User: A tryptophan stands out at this site, which also includes a glycine-rich loop. The target is a phosphoribulokinase/uridine kinase domain-containing protein from Bacillales, and the binder is a nanobody.

Target: MKPIIVGIAGGSGSGKSTYCDIIAKELKDYQVDVVSTDDFYKKDLPKMISPVSNVEYDDFNHPDALDYNKLMEYLNNLLSAENPPEVVILEGIFTLYFEELRKMLDVKIFVDLDSDERMYRRISRNMKNWGVGFEEVATYYLDAAKHREIEFVLRTKNFADIVIHGNHLEGISKNIISCWISSMIRK

Starting nanobody: ELQLVESGGGLVQAGGSLTVSCAASGFTVVAYDMGWSRQAPGKERELVAYIAKYAPLKYEDTVKGRFTISRDNAKNTLYLQMNSLKPEDTAMYYCARDRSEDTTEPYWGQGTQVTVSG

Predicted complex (target, then binder):
Amino acid sequence: MKPIIVGIAGGSGSGKSTYCDIIAKELKDYQVDVVSTDDFYKKDLPKMISPVSNVEYDDFNHPDALDYNKLMEYLNNLLSAENPPEVVILEGIFTLYFEELRKMLDVKIFVDLDSDERMYRRISRNMKNWGVGFEEVATYYLDAAKHREIEFVLRTKNFADIVIHGNHLEGISKNIISCWISSMIRK
Amino acid sequence: ELQLVESGGGLVQAGGSLTVSCAASGFTVVAYDMGWSRQAPGKERELVAYIAKYAPLKYEDTVKGRFTISRDNAKNTLYLQMNSLKPEDTAMYYCARDRSEDTTEPYWGQGTQVTVSG
Repeated sequence: MKPIIVGIAGGSGSGKSTYCDIIAKELKDYQVDVVSTDDFYKKDLPKMISPVSNVEYDDFNHPDALDYNKLMEYLNNLLSAENPPEVVILEGIFTLYFEELRKMLDVKIFVDLDSDERMYRRISRNMKNWGVGFEEVATYYLDAAKHREIEFVLRTKNFADIVIHGNHLEGISKNIISCWISSMIRK
Repeated sequence: ELQLVESGGGLVQAGGSLTVSCAASGFTVVAYDMGWSRQAPGKERELVAYIAKYAPLKYEDTVKGRFTISRDNAKNTLYLQMNSLKPEDTAMYYCARDRSEDTTEPYWGQGTQVTVSG
């Protein structure tokens, strides 16, 4: 029995993780494994020099930051297990970036939200939960993360089968997608 | 599987020092915003120290200058060095990791008890 593999991508702060939780909840009657690419970052991150300030940063938003081989090994082991899950949901900013990974996905979802709204969500969360200042979060985004997101993340929307509006995560799309997944499991 | 395992708590006299540590598995500590919170009996959990990817370290006002948060990326471990301990620092100390940017609630460890006598 082959697992149905769902890929969910989007820029940081888009709502991709929330949508992953929504879909998993719709599929509560199935064996669903959620895999976050955030759990596969390298211990030694690549560096970047900001094109704006010339300041050096850890390059969290470059695909080289991800331990791709470890991720692929984990996924292959999960899919080849003696009793695999019925559904695997793979979530992360790089989910649609790697060609080999894209080819494994039965459906490719991109959660879309404009960069200013995504930055607002990141600022609001960090201020609320941790007391981090507006300037710290905004400066990192404008100086480093934005450039890499444009280069490596946002363009991968072009590979998506389905684009979800990040402001409408609880809409009919969750039912359409979950019904399709259920029908594929029964095939 | 994501795990946060705190250790290094114990009983210490006022004015003493203690280091608590949080061994992480299932993720890379450098990739996430992380922190320490504490909860004394009958009180709400409060932030003690916070380390973000790109922001200044943040400390609760009463621990500034006494406590130091750090991480060792090679050991995948978060630390809290506590100096000049006071009886008011007595609490269960919890390691926390932020969830993805789309969630509002951190992952919490089981906690390690720090008791300051005298």

How do they meet?

Expert: Numbering each chain sequentially, without an antibody scheme, that tryptophan is target W130, surrounded by binder L47, Y50, A96, D98 and P106. The binder's CDR3 also reaches target S12 to S17, while CDR1 lies by target D38 and D39. All structures and binding outcomes here are computational estimates, with no measurements behind them.

User: The first round is Y32H in CDR1. The tyrosine rests on target D38 and hydrogen-bonds to D39. How does histidine do?

Expert: It scores above the start and becomes the current lead. Histidine stays against target D38 and bonds to its backbone instead of D39, so the smaller ring may fit better. Binder D98 meanwhile loses its contacts with target R125 and W130.

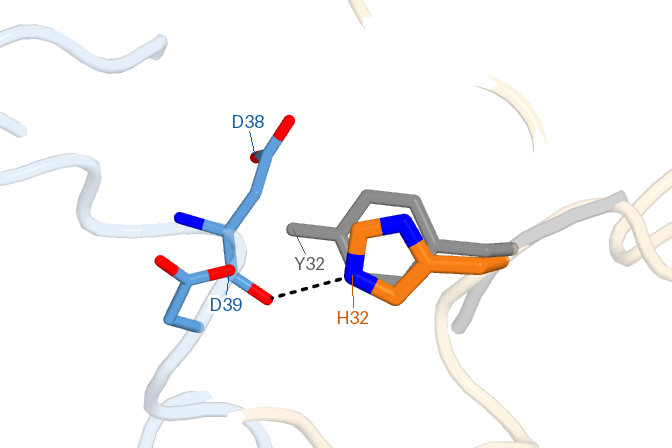
Y32H by target D38 and D39, with the old side chain gray, the new one orange and target residues blue. Only one of the repeated predictions is pictured each time, with dashes for its possible hydrogen bonds; the description keeps to bonds found in a majority of the models.

User: Keeping that, what about P106L in CDR3, where proline only grazes target W130?

Expert: The modelled interaction gets much stronger, and the substitution joins the current lead. Leucine lies against target N129 and W130, and binder E101, D102 and T104 gain contacts. A nonpolar side chain without proline's backbone constraint probably helps seat the loop.

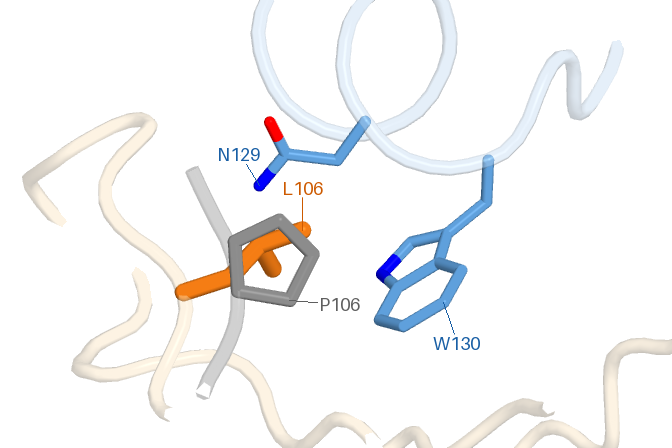
P106L beside target N129 and W130.

User: In CDR3, E101 now hydrogen-bonds to target S12 and R125 and forms a salt bridge with R122. What does E101S do?

Expert: It scores about level with the current lead, which stays. Serine loses the salt bridge but keeps the bond to S12 and the one from its own backbone to R125, suggesting the charge is dispensable.

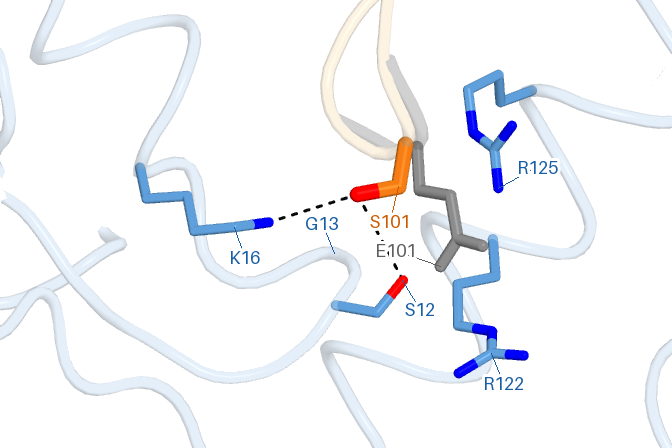
E101S with target S12, R122 and R125.

User: And R97Y? This CDR3 arginine pairs with target D39.

Expert: That is expected to reduce affinity. Tyrosine merely brushes target W130, and binder H32 loses its hold on target D38. Although binder D98 gains contacts, the acidic patch probably favors a positive partner.

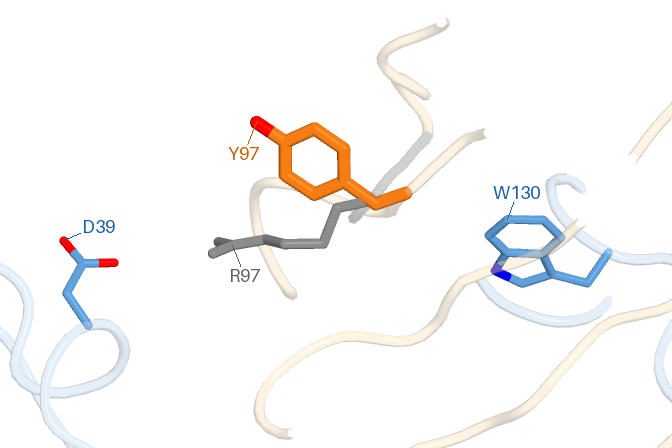
R97Y with target D39 and W130.

User: Back at the glutamate touching target S12, R122 and R125, how does E101T fare?

Expert: Predicted affinity is essentially unchanged, so glutamate stays. Threonine keeps the same hydrogen bonds as serine, which again appear sufficient.

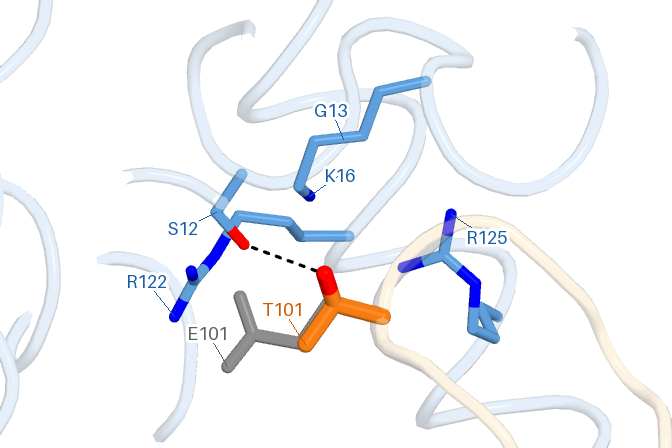
E101T near target S12, R122 and R125.

User: The next round is D102R in CDR3. The aspartate bonds to the backbone of target G13, S14, K16 and S17, and pairs with the charge of K16.

Expert: It is computed to be highly unfavorable. Arginine leaves that loop for target T18 and a salt bridge with D21, while binder R99 loses its own bridge to D21. Such glycine-rich loops commonly cradle phosphate with their backbone NH groups, so a small anion likely fits where a long cation cannot.

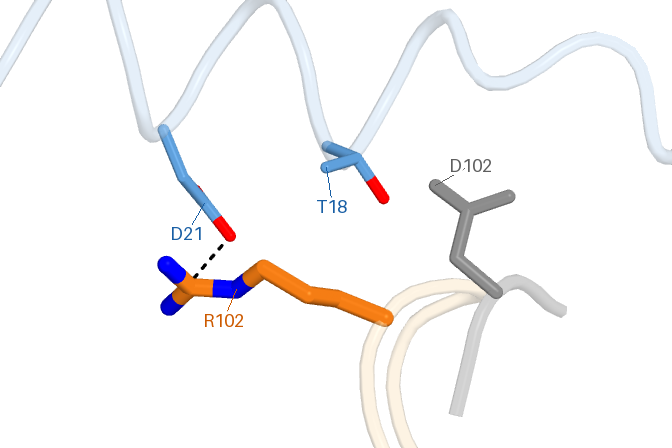
D102R by target T18 and D21, with the old binder laid onto the new pose.

User: In CDR2, Y54 leans on target Y140. What happens with Y54R?

Expert: The modelled interaction gets weaker. Arginine touches target Y57 and F60 as well as Y140, but wider contact may not make up for losing an aromatic ring among aromatic neighbors.

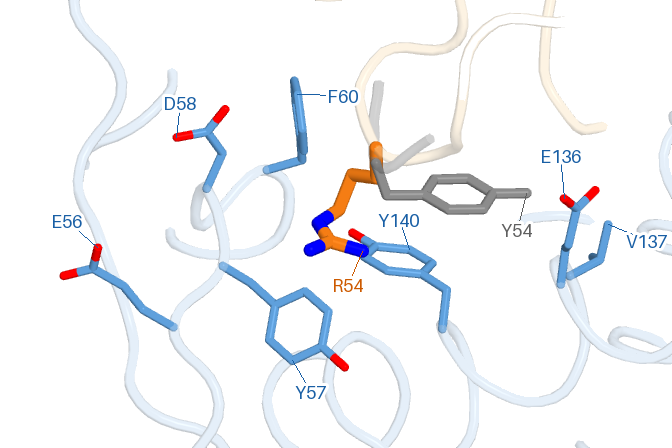
Y54R among target Y57, F60 and Y140.

User: And the opposite charge against target Y140, with Y54E?

Expert: This scores below the current lead too. Glutamate keeps contact with Y140 and pairs with target R122, but binder V30 and H32 lose contacts. Both results suggest that an uncharged ring suits this position.

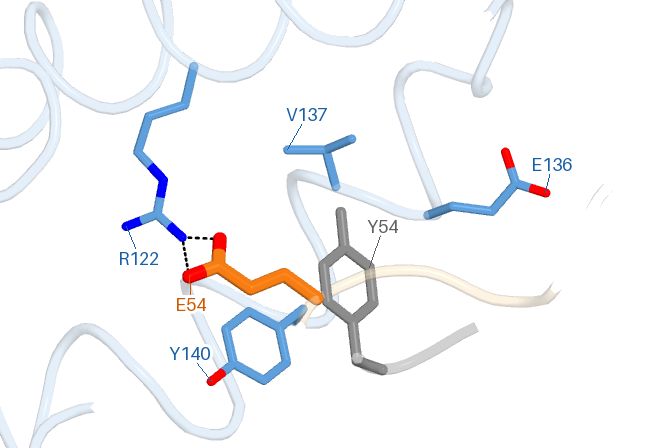
Y54E with target R122 and Y140.

User: What of G26H in CDR1, where glycine hardly reaches target D39?

Expert: It is computed to be neutral and is not carried forward. Histidine makes equally faint contact, presumably because it sits at the rim.

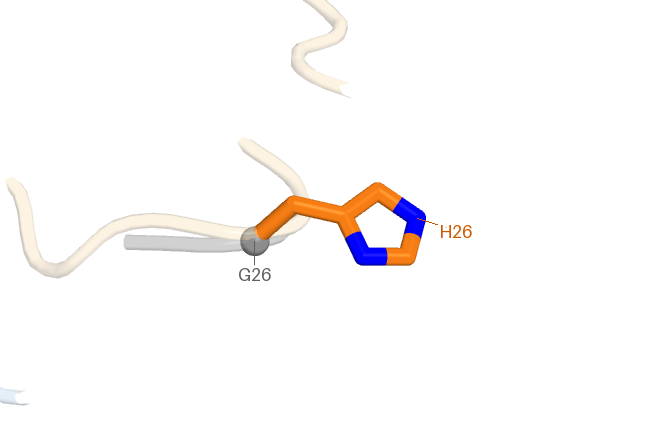
G26H, with no target residue close enough to draw.

User: Binder L106 sits against target N129 and W130. How does L106V compare?

Expert: The modelled interaction holds steady, and leucine stays. Valine keeps only the N129 contact, so reaching W130 from here seems optional.

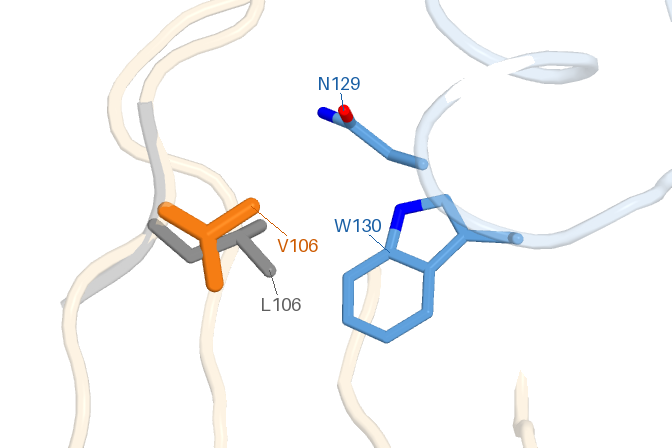
L106V next to target N129 and W130.

User: D102Y replaces the aspartate held in the target's glycine-rich loop with an uncharged ring. What follows?

Expert: It is expected to reduce affinity sharply. Tyrosine lies against target T18 and R121, giving up the backbone bonds. Binder E101 picks up target G13 and K16 without making good the loss, which supports a need for a compact anion at position 102.

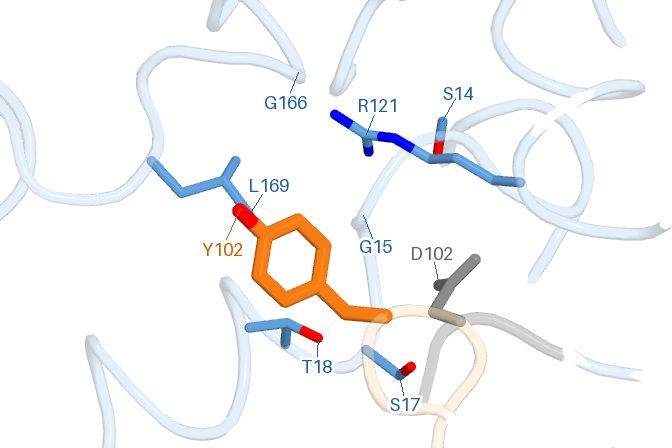
D102Y with target S17, T18 and R121.

User: In CDR3, E105 sits near target D21, another negative charge. What does E105A give?

Expert: It scores below the current lead. Alanine makes no lasting contact with the target. Removing a repulsion would ordinarily help, so the contacts do not explain this.

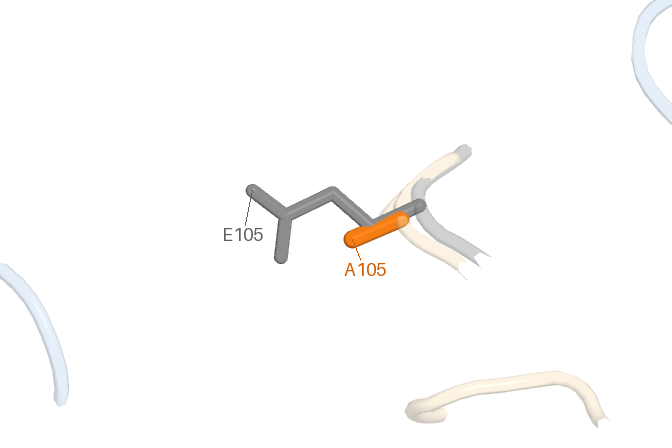
E105A, with no target residue near enough to show.

User: How about K53V in CDR2, where lysine lies against target F60?

Expert: The substitution is computed to be unfavorable. Valine still touches F60, but binder S100 loses its bond to target S17, and binder D102 loses contacts with target G13 and S14. The shorter, branched side chain may shift how the nanobody sits.

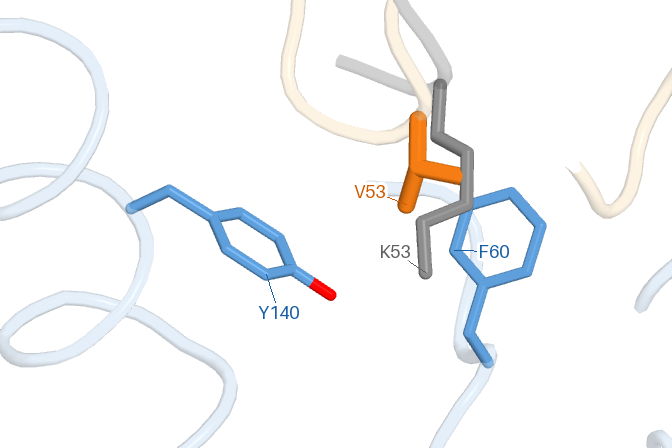
K53V beside target F60 and Y140.

User: Binder S100 in CDR3 hydrogen-bonds to target S17. What is the result of S100R?

Expert: The modelled interaction weakens. Arginine rests on S17 and forms salt bridges with target D21 and E91, yet binder D102 loses its bond to target S14, and binder E101 switches from target R122 to K16. The added bulk may disturb its neighbors.

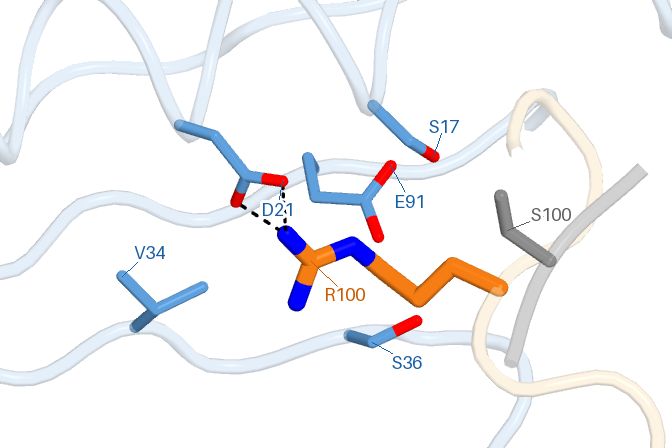
S100R with target S17, D21 and E91.

User: This round is A55G in CDR2, where alanine has no stable contact with the target.

Expert: It is expected to enhance affinity and becomes part of the current lead. Glycine has no stable contact either. The binder's framework N73 gains a bond to the backbone of target K43, while binder V30 leaves target K43 and L45. Any benefit is probably indirect, perhaps through greater backbone freedom.

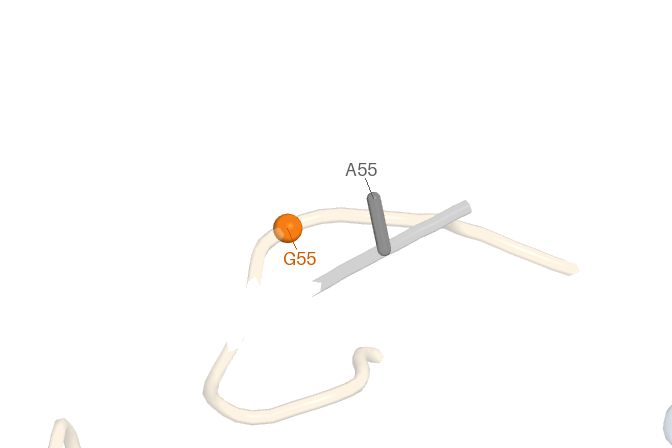
A55G, with no target residue within drawing range.

User: In that design, D98 of CDR3 forms a salt bridge with target R125. What about D98P?

Expert: Proline scores below aspartate. It meets target W130 but gives up the bridge, and binder N73, A96 and E101 lose contacts. The missing charge or a stiffer backbone could be responsible.

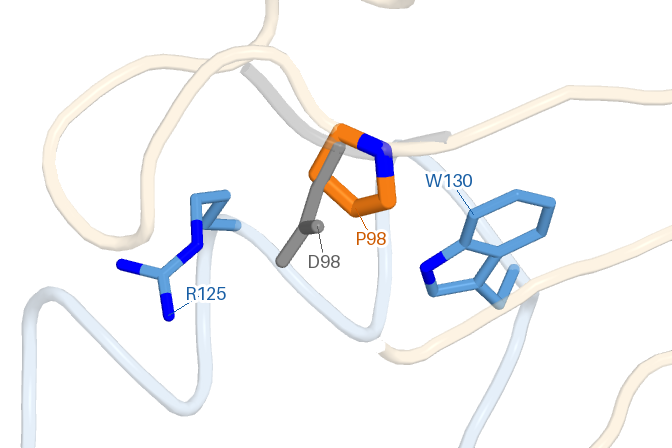
D98P with target R125 and W130.

User: And L106T, at the leucine resting on target N129 and W130?

Expert: That is computed to be unfavorable. Threonine only skims N129, and binder E101 no longer lies against target R125. Since similarly sized valine is tolerated, the polar hydroxyl is the likely cause.

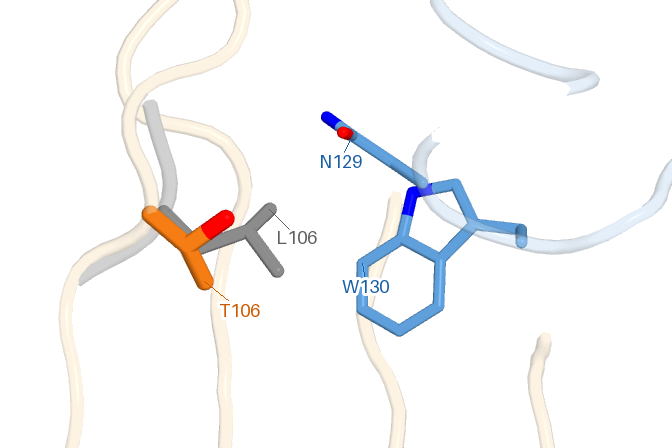
L106T by target N129 and W130.

User: Which design ranks highest overall?

Expert: The one carrying Y32H/A55G/P106L, which scores far above the start and has a confidently predicted interface.

Its sequence: ELQLVESGGGLVQAGGSLTVSCAASGFTVVAHDMGWSRQAPGKERELVAYIAKYGPLKYEDTVKGRFTISRDNAKNTLYLQMNSLKPEDTAMYYCARDRSEDTTELYWGQGTQVTVSG

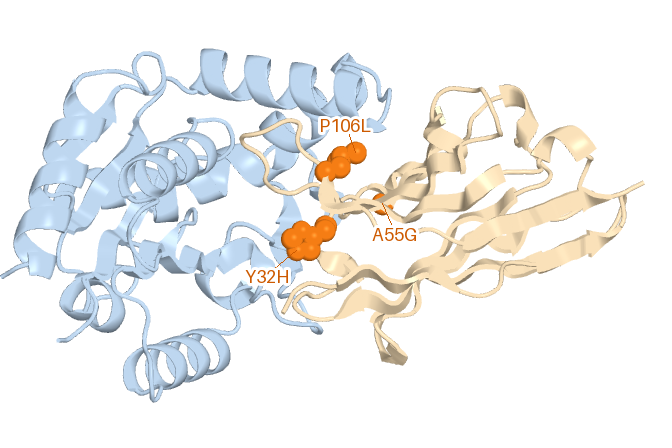
The whole final complex, with the target pale blue, the binder pale orange and side chains that differ from the start as orange spheres.

User: So what does this target want from a binder?

Expert: Above all, the predictions favor aspartate at binder position 102, nested in the target's glycine-rich loop, and a nonpolar leucine or valine at 106, against target N129. Elsewhere in CDR3 they favor R97 and D98 opposite target D39 and R125, a small serine at 100 and, for unclear reasons, glutamate at 105. Position 101 accepts glutamate, serine or threonine.

In the binder's other loops, they prefer histidine at 32 by target D38, lysine at 53 on target F60, tyrosine at 54 on target Y140, and glycine at 55. Binder D33, L47, Y50 and A96 enclose target W130, though no round varies them.

They disfavor bulky replacements at binder 100 or 102, charge at 54, proline at 98 and a polar side chain at 106. New salt bridges do not pay in these models when they come at the cost of the backbone hydrogen bonds made by binder H32 or D102.